Student: The target is bacterial zeta toxin, with this sequence: MPKLYIISGCNGAGKTTASYTILPEMLDCREFVNADEIARGISPFKPESVSIQAGKIMIERISNLMANGTDFAIETTLATKIYAKIIRYAQERGYKVTLLFFWLSMPNLAVERVKMRVASGGHNIEEKTIRRRYDIGIKNLFSLYIPLCEYWMIINNSTIPQELIAEGGKSMEPKIYNKTTYNKLINYERTGD

The starting minibinder is: SIYDNDDVYHDLIVFAVLEILELHGFDFDEDSEPDDGEVSEEKRERVLSAVKQLLEHREKKLDGNPKAKKKFKKRAKKLYNKVEKYLSN

The predicted pose of the binder on its target:
Amino acid sequence: MPKLYIISGCNGAGKTTASYTILPEMLDCREFVNADEIARGISPFKPESVSIQAGKIMIERISNLMANGTDFAIETTLATKIYAKIIRYAQERGYKVTLLFFWLSMPNLAVERVKMRVASGGHNIEEKTIRRRYDIGIKNLFSLYIPLCEYWMIINNSTIPQELIAEGGKSMEPKIYNKTTYNKLINYERTGD
Amino acid sequence: SIYDNDDVYHDLIVFAVLEILELHGFDFDEDSEPDDGEVSEEKRERVLSAVKQLLEHREKKLDGNPKAKKKFKKRAKKLYNKVEKYLSN
């Protein structure tokens, strides 16, 4: 059965770092499709300058992976709804979809981690955008993405070591390891407005 | 092949447009409210040109299927207009 992994969470949540460790070591998945990584592979210091090429490569990569039934992963904040359509098309082709959501306990922590990444030469993202993606991503996780996926995990990546908050799937009841945090997330209301 | 289903083809195009916009710092979705950040006219024109070029490239892939090409052109114009509106603020 081909597998699609959705590596998700707000900016600064550690998605890319987790992808490079979790996918090959724990999930045995070696195909990671990430537009930023594609663009940086072509133009390491100015990836937006090759956005057309990155877009073309993304379409061809996903198309070929699905046609061949190859396991692959994509990265998203869940701040948009388009990934639900990608999930459904993969499922129509026999894919089983696993979603990993990396959560930070406060949006301020996301802002701080992006600032540290920029200071180390990383990509900058406006604070307003980081906060919006933090809020919308949590709301979309529960309203749209969890119901679609065969398996999901919510992981608190605010501290080391990581904390598993909950896991579940379409055909299983959620296993909740931190009830207080899980209830907060499922009833999430915007903060710092 | 996924290219034989017009809806799948369209949704992959929307996905690629979203990724182009994300590389330029935008959180586009077809349902998105206009971005409330300031966008220079130069950046707006560059991003719209990138989206247009991608859409034209994918349209040419349909040259051998006139019915699919006509449907794609209609959908692509709607998508382009949504991106244009999204970037107008």

Tutor: Every structure and binding outcome here comes from computation rather than experiment.

Student: What does F15N/F28D do to the binder?

Tutor: Binder Phe15, in helix 1, lies against the target's Met58, Ile62, Ile82, Tyr83 and Ile86, while binder loop residue Phe28 grazes target Thr80. Predicted binding is far weaker, and no reliable complex emerges. Polar asparagine probably suits that hydrophobic patch poorly, though either substitution could be responsible.

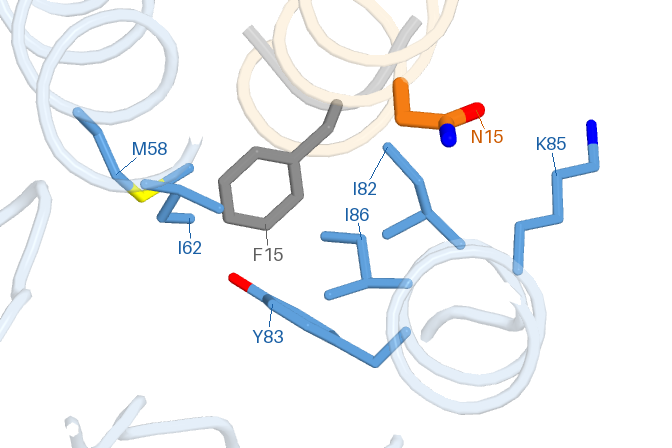
F15N is shown with the old side chain in gray, the new one in orange, and target Met58, Ile62, Ile82, Tyr83, Lys85 and Ile86 in blue. Throughout, dashed lines are the polar contacts of just the one model drawn; some don't hold up in repeat predictions, and the text doesn't count them.

Student: And F26Y?

Tutor: Phe26, in a binder loop, only brushes target Arg133. Predicted binding is essentially unchanged. Tyrosine makes the same glancing contact, so its hydroxyl seems to add little. The starting design remains the running best.

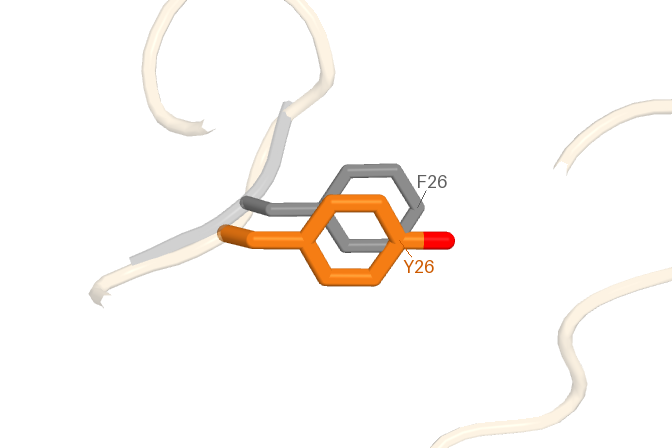
F26Y is shown with no target residue near enough to draw.

Student: What about F15Y/L23V?

Tutor: Binder Phe15 occupies the hydrophobic patch, and Leu23, further along the same helix, touches target Asp36, Ala39 and Ser51. This pair weakens predicted binding and leaves the binder's placement uncertain. Burying a hydroxyl may be costly, or valine may be too short to keep leucine's contacts.

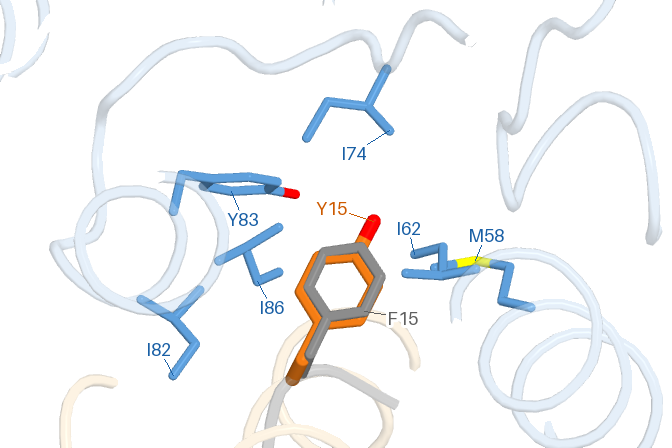
F15Y is shown among target Met58, Ile62, Ile74, Ile82, Tyr83 and Ile86.

Student: What happens with A16G?

Tutor: Ala16, in binder helix 1, rests on target Gly55 and Ile59. Predicted binding is stronger, making this the running best. Glycine hardly touches either residue, and binder Glu30 loses its salt bridge to target Lys85. Glycine usually destabilizes a helix, but removing the methyl group may relieve crowding here.

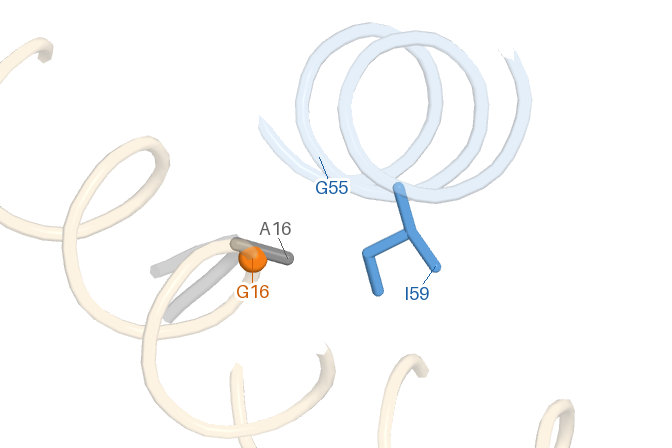
A16G is shown facing target Gly55 and Ile59.

Student: How does F15L fare?

Tutor: In the running best, binder Phe15 contacts target Met58, Ile62, Ile82 and Tyr83. The substitution strengthens predicted binding and is kept. Leucine retains only target Met58 and Tyr83, but binder Leu12 gains contact with target Ile59 and Ser63, among other shifts. A smaller side chain that is still hydrophobic may let the helix settle better.

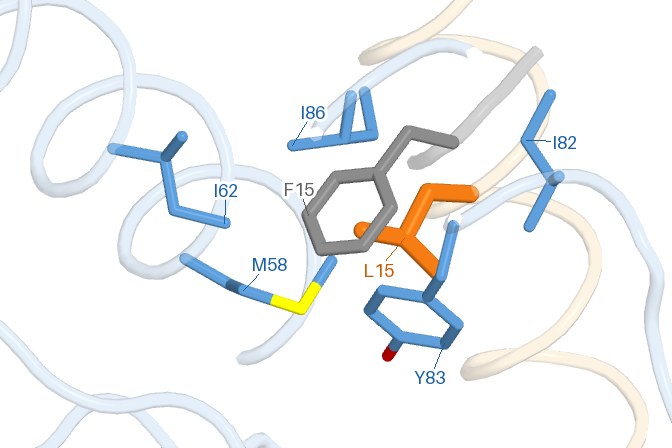
F15L is shown with target Met58, Ile62, Ile82, Tyr83 and Ile86.

Student: And D11L?

Tutor: Binder Asp11, in helix 1, touches target Ile82, forms a salt bridge with target Lys85 and hydrogen-bonds to target Tyr89. Predicted binding becomes much weaker, with no dependable bound arrangement. Leucine can make neither polar interaction, which is the likely cost, so the aspartate stays.

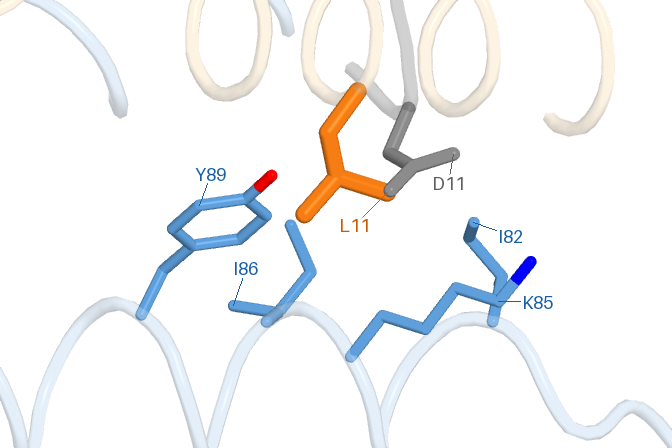
D11L is shown beside target Ile82, Lys85, Ile86 and Tyr89.

Student: What does E19R/D29Q do?

Tutor: Glu19, in binder helix 1, lies against target Ala35 and Met58, and binder loop residue Asp29 touches and hydrogen-bonds to target Thr80. The variant is predicted to bind far more weakly. Binder Arg19 keeps those neighbors and adds a hydrogen bond to target Tyr83, while binder Gln29 bonds to the backbone of target Ala79 and Lys81. These contacts don't explain the drop. Arginine's bulk, or losing negative charge near a basic surface, might contribute.

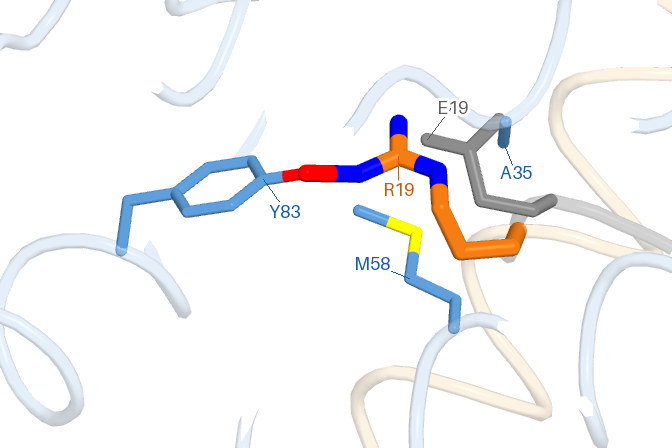
E19R is shown with target Ala35, Met58 and Tyr83.

Student: What about L12F/E19T?

Tutor: Both are in binder helix 1, where Leu12 meets target Ile59, Ile62, Ser63 and Ile86, and Glu19 of the binder meets target Ala35 and Met58. Stronger predicted binding makes this the running best. Binder Phe12 keeps leucine's partners and reaches target Tyr89, which binder Asp11 lets go. Binder Thr19 nestles against target Ala54, Gly55 and Met58. The ring may cover more hydrophobic surface, and threonine may avoid burying a charge, but their effects can't be separated.

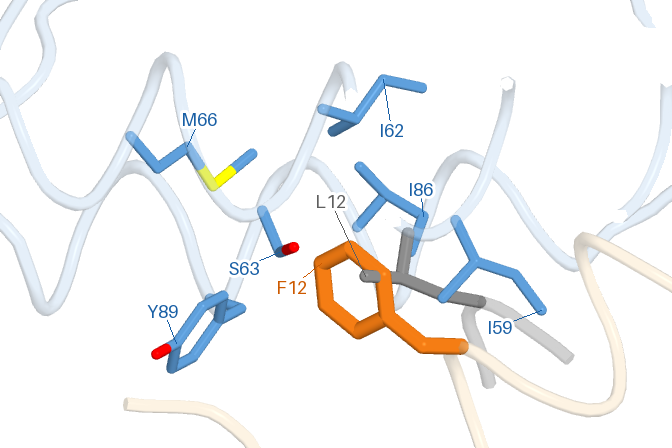
L12F is shown among target Ile59, Ile62, Ser63, Met66, Ile86 and Tyr89.

Student: And A50S?

Tutor: Ala50, in binder helix 2, touches target Ile52. Predicted binding stays about level, so alanine remains. Serine keeps the contact, suggesting that either small residue fits.

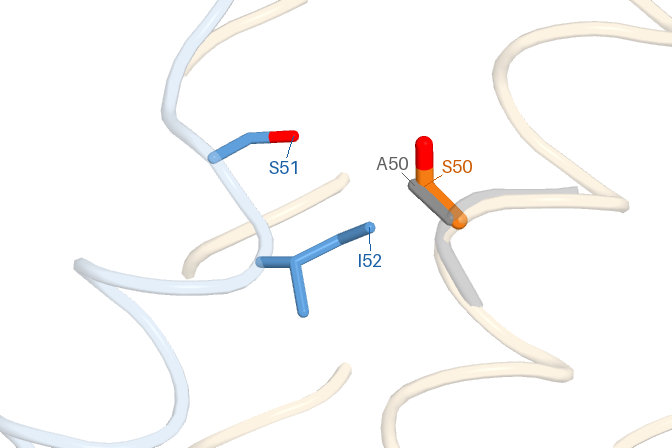
A50S is shown near target Ser51 and Ile52.

Student: How about Q53S?

Tutor: Binder Gln53, a helical turn later, also leans on target Ile52. There is no appreciable change in predicted binding, and the running best stands. Serine still reaches the isoleucine, so glutamine's length appears unnecessary.

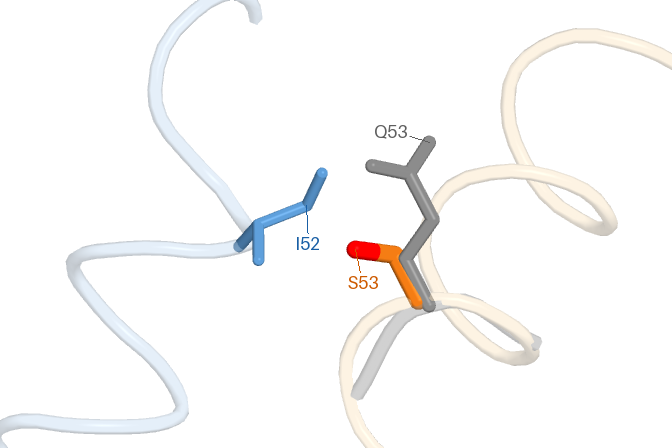
Q53S is shown next to target Ile52.

Student: What happens with G16H/F28H?

Tutor: Binder Gly16 skims target Gly55 and Ile59, and binder Phe28 just reaches target Thr80. Predicted binding weakens. Binder His16 presses on target Gly55, Lys56 and Ile59 and hydrogen-bonds to the target backbone, but binder Thr19 loses target Ala54 and Gly55. Binder His28 finds no lasting partner. Crowding at position 16 would fit the A16G result, although the loop substitution may also matter.

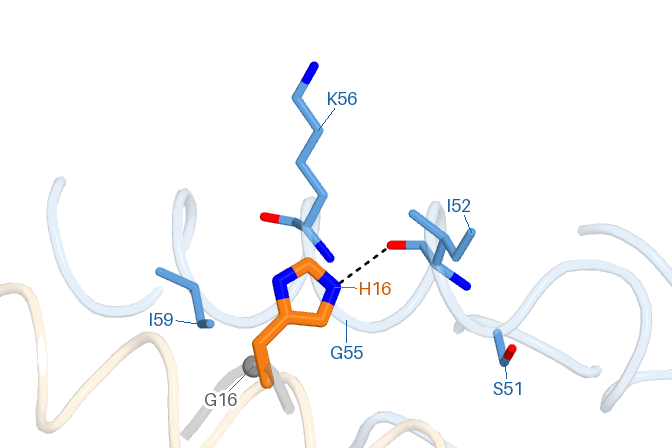
G16H is shown with target Ser51, Ile52, Gly55, Lys56 and Ile59.

Student: And V8D?

Tutor: Val8, early in binder helix 1, sits against target Tyr89. Here predicted binding is weaker, so valine stays. Aspartate still touches the ring but lies close to target Glu92, and binder Phe12 loses target Ile59. Repulsion between the two acidic side chains is a plausible cause.

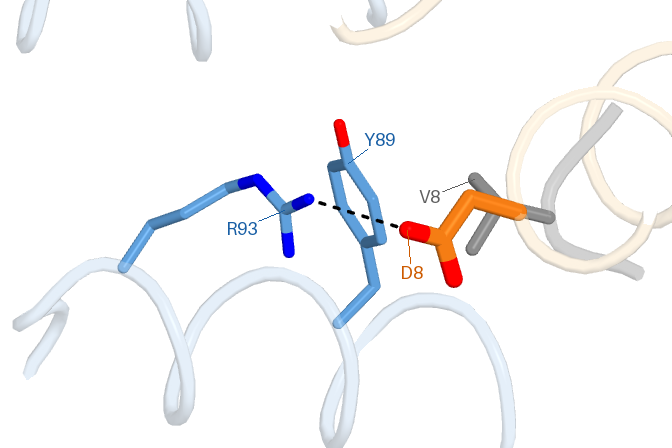
V8D is shown beside target Tyr89 and Arg93.

Student: What does E22G do?

Tutor: Glu22, in binder helix 1, has only marginal contact with target Arg133. Predicted binding is much the same, and the substitution is not carried forward. Glycine hydrogen-bonds to that arginine through its backbone, so the acidic side chain seems dispensable.

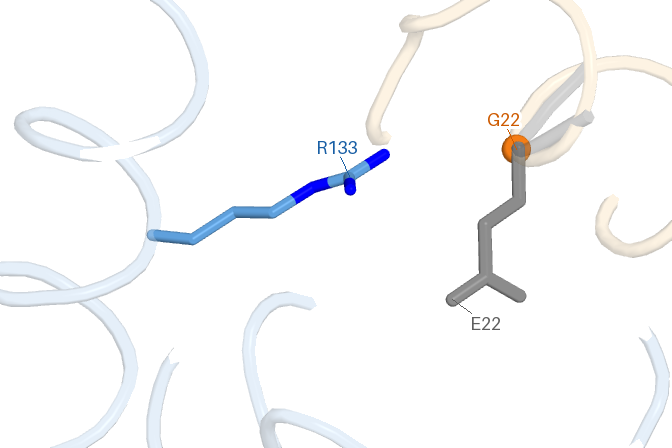
E22G is shown with target Arg133.

Student: How does L18V/A68S fare?

Tutor: Leu18, in binder helix 1, contacts target Thr80 and Ile82, whereas Ala68, in binder helix 3, has no persistent target contact. Predicted binding is stronger, and both substitutions join the running best. Valine keeps the same partners, and serine gains none. Binder Leu15 picks up target Ile86, while binder Asp31 loses a salt bridge to target Lys81. The shorter valine may allow a closer fit, but an indirect effect of serine can't be excluded.

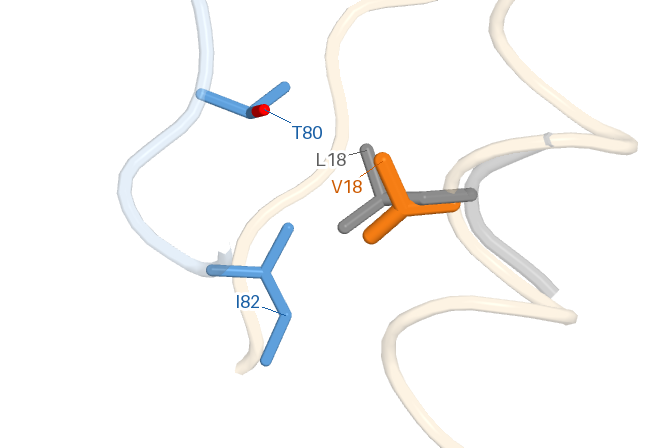
L18V is shown against target Thr80 and Ile82.

Student: What about F12L/D29E?

Tutor: Binder Phe12 spans target Ile59, Ile62, Ser63, Ile86 and Tyr89. Binder Asp29 touches target Thr80 and Lys81, hydrogen-bonding to the lysine's backbone. The pair gives weaker predicted binding. Glutamate preserves the loop contacts, but leucine holds only target Ser63, and binder Leu15 loses target Ile86. Reduced hydrophobic packing is the likelier cause, though neither substitution is isolated.

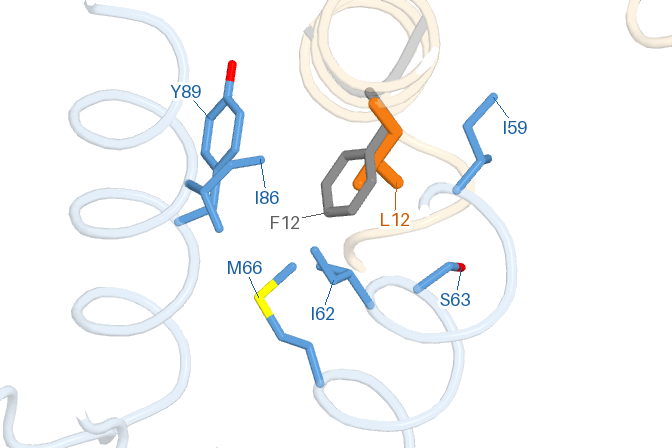
F12L is shown with target Ile59, Ile62, Ser63, Met66, Ile86 and Tyr89.

Student: Which design is best overall?

Tutor: The one carrying L12F/F15L/A16G/L18V/E19T/A68S, whose predicted binding is far stronger than the starting design's. Its sequence is: SIYDNDDVYHDFIVLGVVTILELHGFDFDEDSEPDDGEVSEEKRERVLSAVKQLLEHREKKLDGNPKSKKKFKKRAKKLYNKVEKYLSN

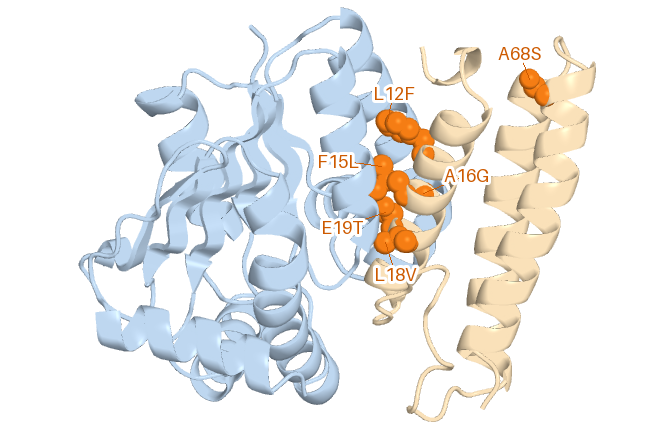
The whole final complex is shown with the target in pale blue, the binder in pale orange, and side chains that differ from the start as orange spheres.

Student: What does this target want from a binder?

Tutor: The predictions favor a helix fitted closely to the hydrophobic surface around target Met58, Ile59, Ile62, Ile82, Tyr83 and Ile86. On the binder, the favored combination is an aromatic ring at 12, leucine at 15, glycine at 16, valine at 8 and 18, and threonine at 19, though the choices at 12, 18 and 19 rest on paired substitutions.

Around that core, they favor keeping binder Asp11 opposite target Lys85. The modelled complex also pairs binder Asp27 with target Arg132 and Arg133, and binder Arg58 with target Glu60, although no variant tests these. Binder positions 22, 26, 50 and 53 tolerate the substitutions tried.

The predictions argue against an acid at 8 or leucine at 11 and, less certainly, against polar groups at 15 or bulky residues at 16 and 19. Fit appears to matter more than simply adding contacts.